A glutamate on a short helix near the N-terminus is the most distinctive residue at this site on the flagella cluster protein from Halobacteria. It has acidic neighbours on one side, and on the other a small alanine and serine leading into a strand. The binder is a 119-residue nanobody, numbered sequentially rather than by an antibody scheme. All structures and binding outcomes here are computed by a model, not measured.

Target: MDIDTEELRASLTPREENEAIKSYQNTVSVACPACGEPFDDLVVCKQNPTSLDLSKRLDLCVGVDDDKAYIFTHS

Starting nanobody: EVQLVESGGGVVQPGGSLRLSCAASGSPSSEAHLAWYRQAPGKQRELVALIFSSGKTLSADSVKGRFTISRVNAKDTVYLQMNSLRPEDTALYYCYMYDKKGDGNNPYWGQGTLVTVSS

The predicted pose of the binder on its target:
């Protein structure tokens, strides 16, 4: 990814963390680095592989940095 | 070890202003990012404003145009200027310094400073 992931995560509000993921909510309208539109949530995958259970249909943009997947959700 | 102590909260009427201060002990790194978070009763903690080590700032959509974060280079102090306050701004406000590891895990949330906006 072409962005500073430290600054990206600093711009977001941490929400959940467990062994598999850390999630953040975007309350500042930061643009998604993949598509340029504001995203709703960022999920950083802490495990490889990671299984995600989505309770609703979401559009996803995915990046990789430092061997971790960064998943940006759009509704 | 750096510790952050918030002050300046109080009771203010809607439309009023307050300036919050955060004093750092232990000389925080000039490379640190500093932020204000808030937590209203019954709600999750949320980012209010952030100042990057570069001096770049950003604010939550709910406070844009009303709140301004600033940092004084000669002092270990960060401020939050809060204008045009609304009842929904009522919350406990926390100063926060980001861990350089980038995980966003800081176990040292202080007591915060309470801001109450009511008539």

That glutamate is the target's E7, and the nanobody initially covers it with F52 of CDR2, while L50 and CDR3's Y98 sit against target A10. Framework residues Y37, R45 and L47 hydrogen-bond along the target's L12 to R15 stretch. Edits always refer to the nanobody, and each variant is compared with the parent, the best design so far.

The first variant combines L58A and S59Y in CDR2, and it comes out far behind in the prediction. In the parent, L58 rests against target S11 and V28, while S59 only grazes V28. The model cannot place the variant reliably. Shortening the leucine plausibly removes useful nonpolar contact, but the two effects cannot be separated.

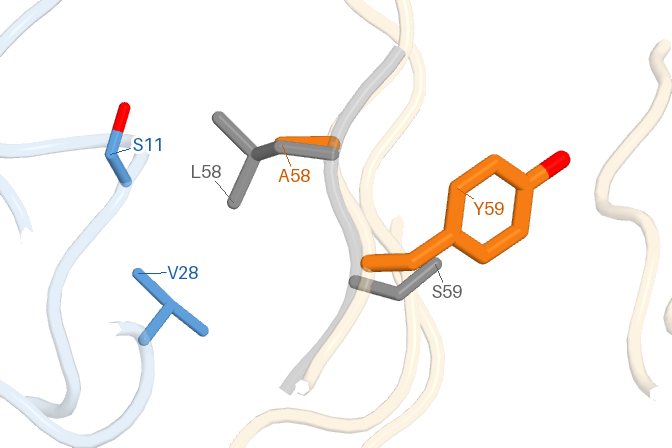
L58A and S59Y near target S11 and V28, with old side chains in gray, new ones in orange and target residues in blue. These views use one predicted model apiece and draw its polar contacts as dashes; the discussion ignores those that don't recur across predictions.

With F52L and S59K, predicted affinity falls. Leucine offers target E7 a smaller surface than the phenylalanine ring did, and lysine brings a charge near the hydrophobic target V28. Either could matter, but no dependable binding mode emerges to show which.

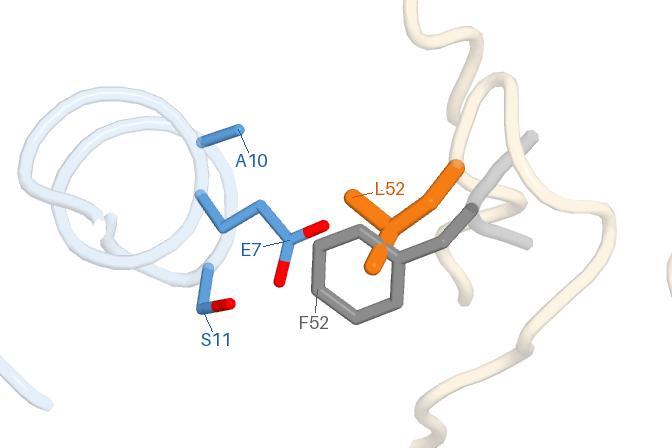
F52L beside target E7, A10 and S11.

F52H, S59W and Y98V together make the modelled interaction weaker. The parent's Y98 lies against target A10 and hydrogen-bonds to its backbone, a bond valine's side chain cannot make. The ring over target E7 changes too, and position 59 gains bulk. With the complex unresolved, no single edit can be blamed.

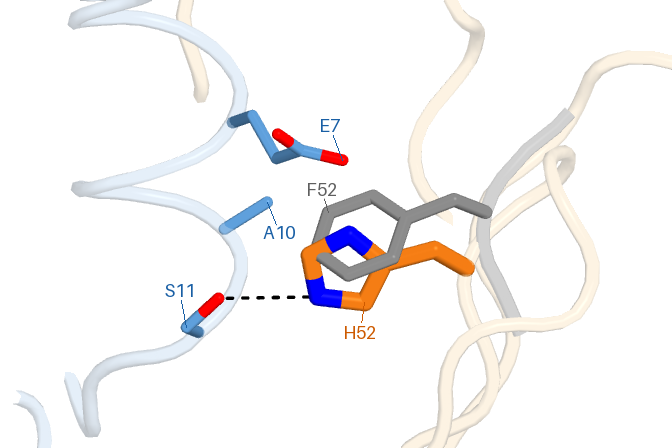
F52H with target E7, A10 and S11.

The next variant carries F52Q, S53R and N105S, and predicted binding is stronger. Q52 keeps the contact with target E7 and adds a hydrogen bond to target S11. Where S53 made no lasting contact, R53 forms a salt bridge with target D4, lies along E7 and makes a backbone hydrogen bond to it. In CDR3, S105 gives up the asparagine's faint contacts with target E17 and K22.

The pose also shifts. The nanobody's H33 now hydrogen-bonds to target E7 and the A10 backbone, while L50 leaves target A10, L58 leaves target S11, and D61 loses its bond to target S29. A polar, positive CDR2 seems a good match for this acidic surface, though the credit is shared. All three edits are carried forward.

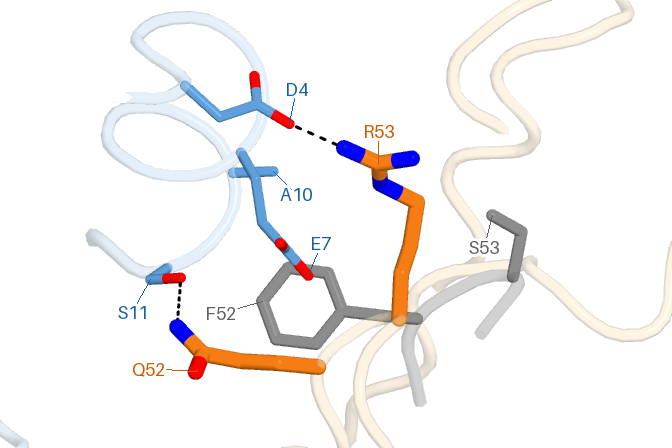
F52Q and S53R facing target D4, E7, A10 and S11.

E31N, in CDR1, is predicted to be beneficial. Neither side chain holds a contact with the target. Elsewhere, Y98 gains contact with target E7 and Q44 slips off target R15. Removing a negative charge may ease the approach to an acidic site, but that is an inference the contacts cannot confirm. N31 joins the parent.

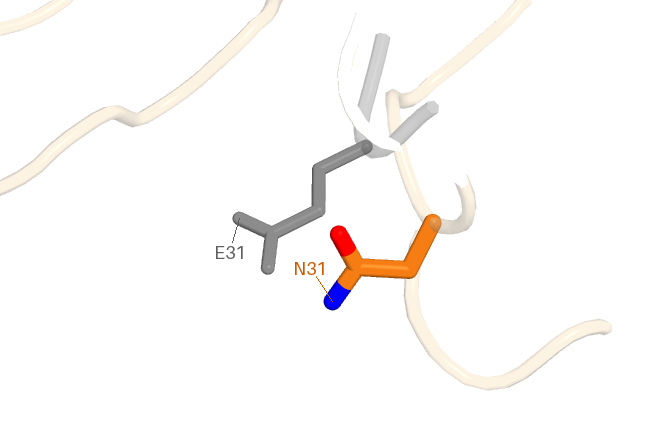
E31N, with no target residue close enough to be drawn.

When H33L is made alone in CDR1, predicted affinity falls sharply. The histidine touches target E7, A10 and S11 and hydrogen-bonds to E7 and the A10 backbone, whereas the leucine reaches only A10. R53 picks up a salt bridge to target E7, which apparently does not make up for the lost coverage of the helix in this parent.

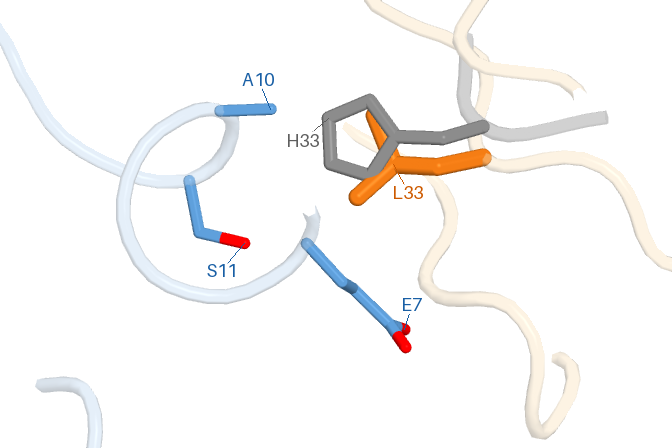
H33L against target E7, A10 and S11.

Pairing S59Y with Y98W makes the modelled interaction stronger. W98 gives up the tyrosine's hydrogen bond to target E6, but its larger ring spreads across E6, E7 and A10. Y59 only brushes target V28. Meanwhile Q44 returns to target R15, L47 gains a backbone hydrogen bond to target T27, and Y37 loses one to the A10 backbone. The broader aromatic surface is an appealing explanation, though neither edit is isolated. Both are kept, so tyrosine at 59 is evidently acceptable here, with L58 intact.

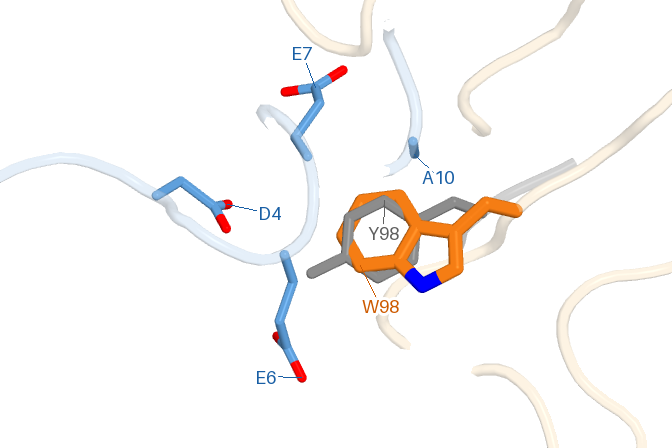
Y98W alongside target D4, E6, E7 and A10.

Y96R, in CDR3, is predicted to be strongly deleterious. The tyrosine makes only glancing contact with target A10, yet with arginine the model finds no convincing complex. Perhaps a charge is poorly accommodated beside this nonpolar spot, or the ring supports the nanobody's own structure.

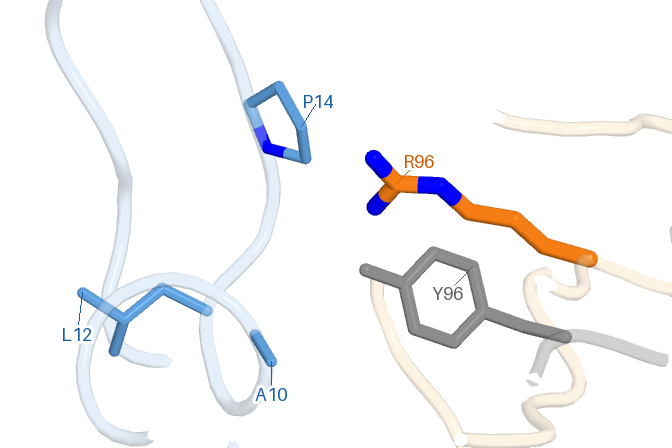
Y96R near target A10, L12 and P14.

Q52H leaves predicted binding much weaker. The glutamine lies against target E7 and hydrogen-bonds to target S11, and the histidine variant has no trustworthy pose. Histidine can form hydrogen bonds too, but its rigid ring probably cannot reproduce the reach and angle of the flexible amide.

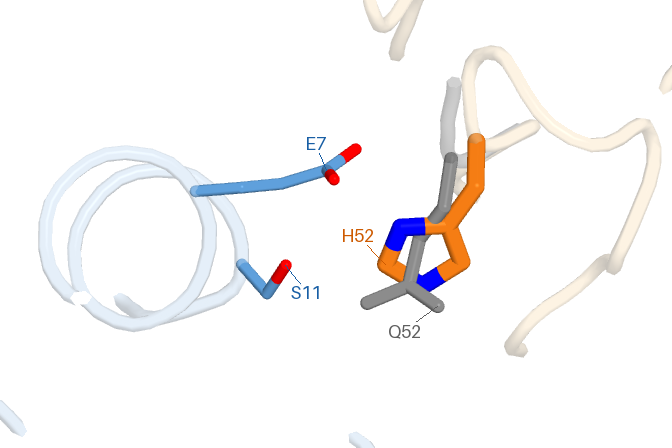
Q52H laid onto the parent's pose, with target E7 and S11.

With Y59E, the design comes out far behind in the prediction and its placement becomes uncertain. The tyrosine's marginal contact with target V28 does little to explain so large a loss. An extra negative charge near a valine, on an already acidic target, is a possible cause.

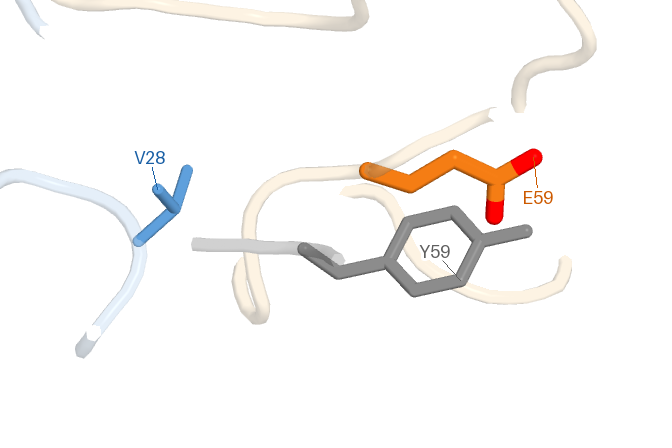
Y59E beside target V28.

Next come R53K and K100N, and predicted affinity drops steeply. The parent's R53 pairs with target D4, and its CDR3 residue K100 pairs with both D4 and E6. Asparagine removes one charge, while lysine keeps the other but lacks arginine's broad, flat hydrogen-bonding group. The model no longer settles on a complex, and either edit could be responsible.

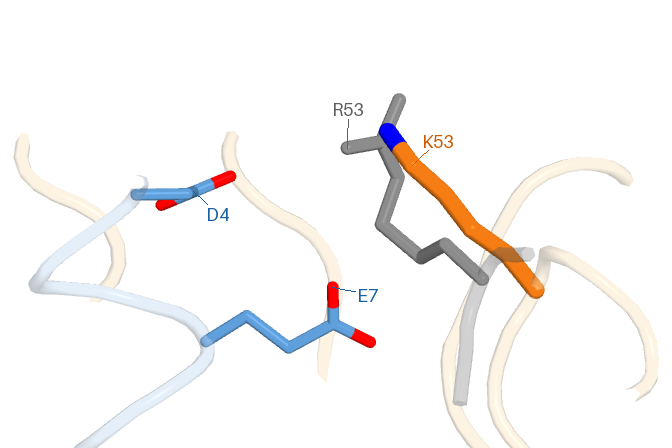
R53K laid onto the parent's pose, with target D4 and E7.

For R53L with Y59K, the modelled interaction gets much weaker. Leucine could still offer carbon surface to target E7, but it cannot form the salt bridge with target D4. Lysine again puts a charge near target V28. Without a credible pose, their shares of the loss are unknown.

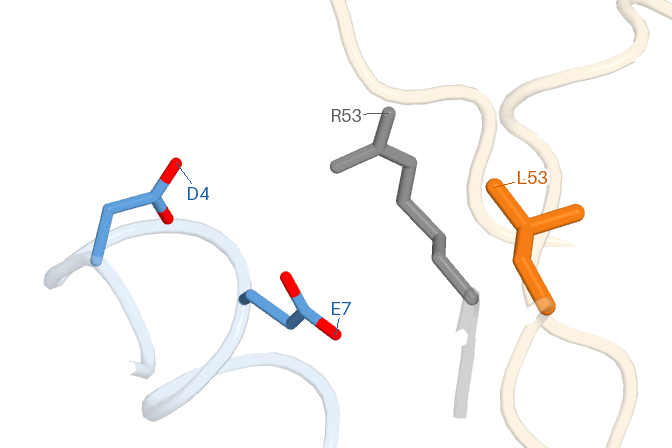
R53L near target D4 and E7.

A variant with H33L, L58A and K101R comes out well behind in the prediction, by a large margin. L33 again touches only target A10, losing the histidine's hydrogen bonds, and R53 again bridges to target E7. A58 still meets target V28, but L50 loses contact with that valine. Position 101 in CDR3 engages nothing before or after. The pattern resembles H33L alone, so it says little about the other two edits.

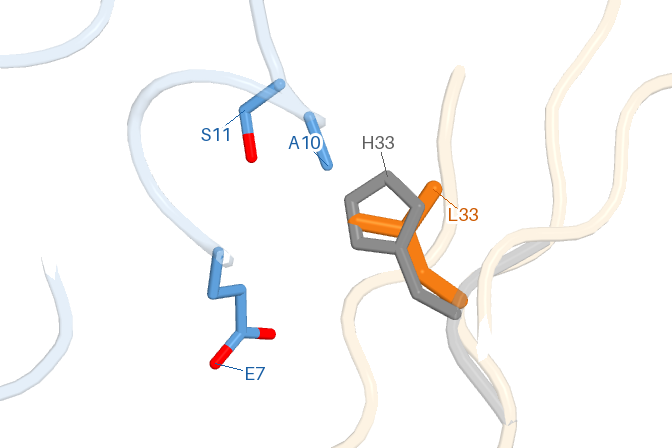
H33L with target E7, A10 and S11.

R53N by itself is predicted to be highly deleterious. The short, neutral asparagine can neither pair with the charge of target D4 nor extend along E7 as arginine does, and the predicted complex becomes unreliable. This isolates position 53 and suggests that arginine's charge, length or both matter.

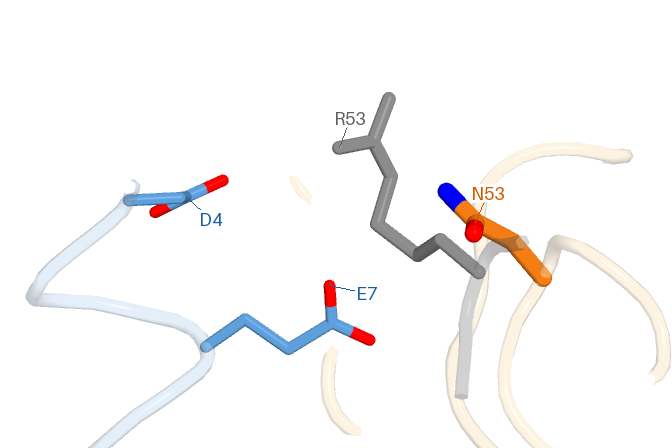
R53N laid onto the parent's pose, with target D4 and E7.

With H33L, K101R and D103S, predicted binding is far weaker, and the model cannot dock the nanobody with confidence. Neither K101 nor D103 has a stable target contact in the parent. The only direct contacts at stake are those of H33 with target E7, A10 and S11, though indirect effects on CDR3 remain possible.

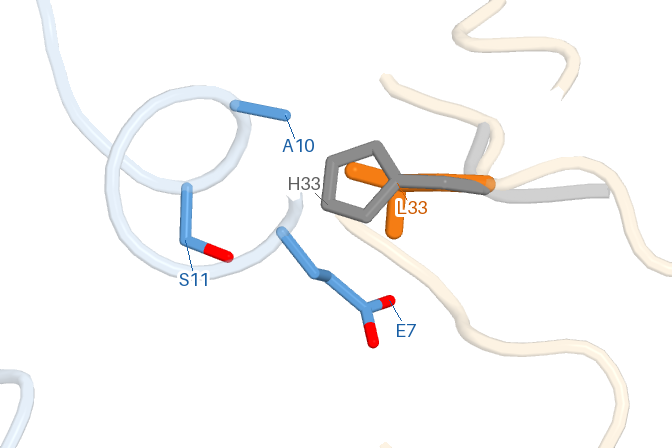
H33L laid onto the parent's pose, with target E7, A10 and S11.

S29V, H33L and G104I are then combined, and predicted affinity rises. L33 has none of the histidine's hydrogen bonds, but this time it spans target E7, A10 and S11. Y37 gains contact with target T13 and L58 with target V30, while L50 leaves target V28 and Q52 leaves E7. The salt bridge from R53 to target E7 appears again, but it also appeared in losing variants and cannot explain the gain alone.

The nanobody's V29 in CDR1 and I104 in CDR3 make no steady target contact, just like the residues they replace. Since H33L alone lost in the same parent, one or both presumably reshape the loops so that leucine seats properly. All three edits go into the parent.

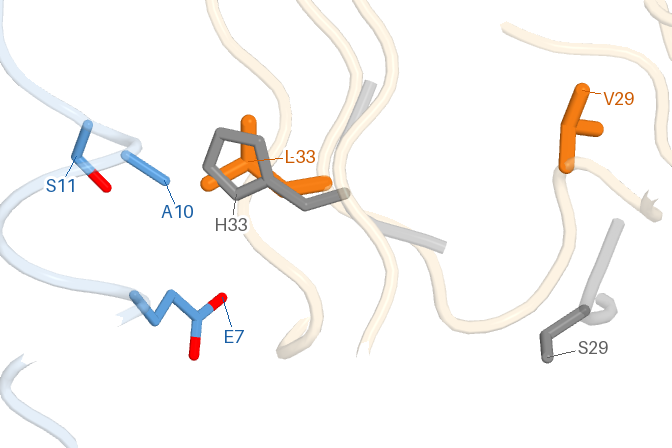
H33L and S29V, shown with target E7, A10 and S11.

The combination of L33R, Y59D and Y96R makes the modelled interaction far weaker and leaves no well-defined pose. Arginine at 33 might complement target E7, but it must also fit where leucine lies snugly against A10 and S11. The other two edits echo earlier losses, with an acid near target V28 and an arginine near target A10, so L33R cannot be judged separately.

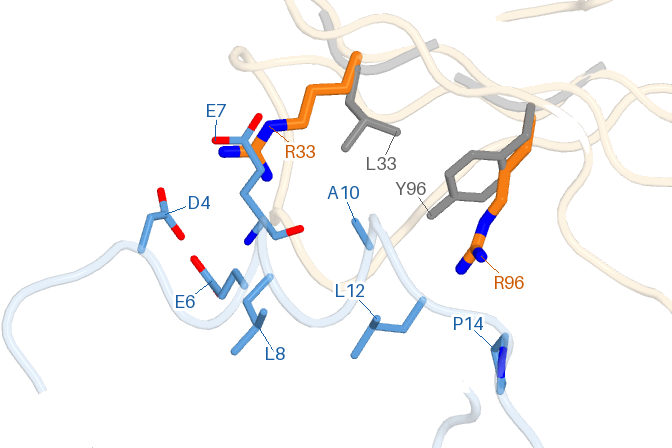
L33R and Y96R laid onto the parent's pose, among target D4, E6, E7, L8, A10, L12 and P14.

After L50Y in CDR2, predicted affinity falls a long way. The leucine sits against target S11, and the tyrosine variant cannot be positioned with any certainty. The larger, rigid ring probably crowds this part of the interface.

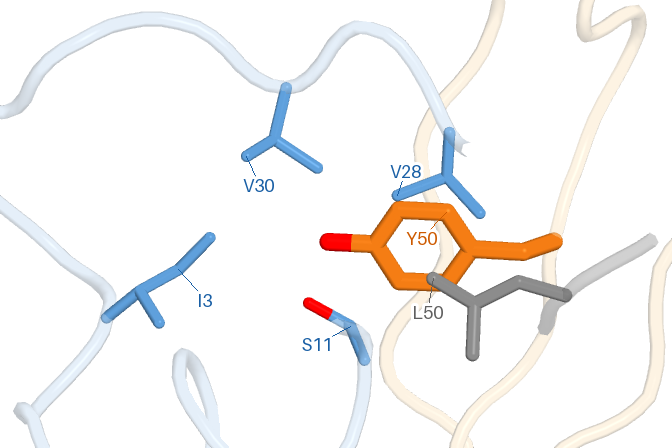
L50Y with target I3, S11, V28 and V30.

The best design overall carries S29V, E31N, H33L, F52Q, S53R, S59Y, Y98W, G104I and N105S. Its interface is modelled with confidence, and it comes out far ahead of the starting nanobody in the prediction.

Final nanobody: EVQLVESGGGVVQPGGSLRLSCAASGSPVSNALLAWYRQAPGKQRELVALIQRSGKTLYADSVKGRFTISRVNAKDTVYLQMNSLRPEDTALYYCYMWDKKGDISNPYWGQGTLVTVSS

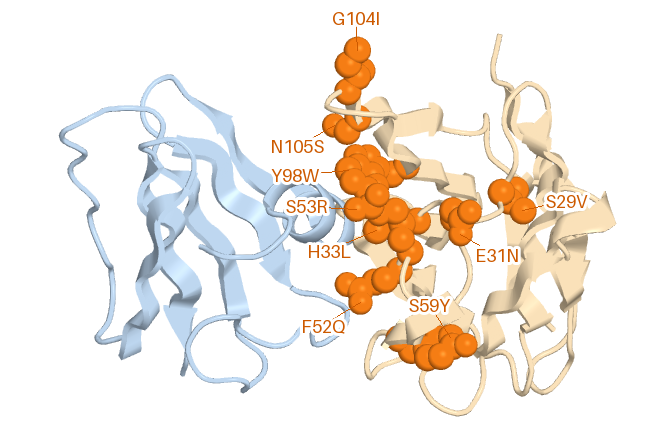
The final complex, with the target in pale blue, the nanobody in pale orange and side chains that differ from the start as orange spheres.

The predictions favor a binder that meets the target's acidic D4, E6 and E7 with well-placed positive charges. Here these are R53, which bridges to D4 and E7, and K100, which bridges to D4 and E6, with S105 adding a hydrogen bond to E6. They also favor close coverage of the target helix: a broad aromatic at 98 over E6, E7 and A10, glutamine at 52 bonding to S11, and leucine rather than tyrosine at 50. Position 33 does best when it spans target E7, A10 and S11, which histidine does and leucine manages only alongside the edits at 29 and 104.

Beyond the helix, the favored designs keep framework Y37, Q44, R45 and L47 along the target's L12 to R15 stretch, and the nonpolar L47 and L58 against target V28. The predictions argue against replacing R53, histidine at 52, arginine at 96 and charged residues at 59, especially acidic ones, although some of these were tested only in combination.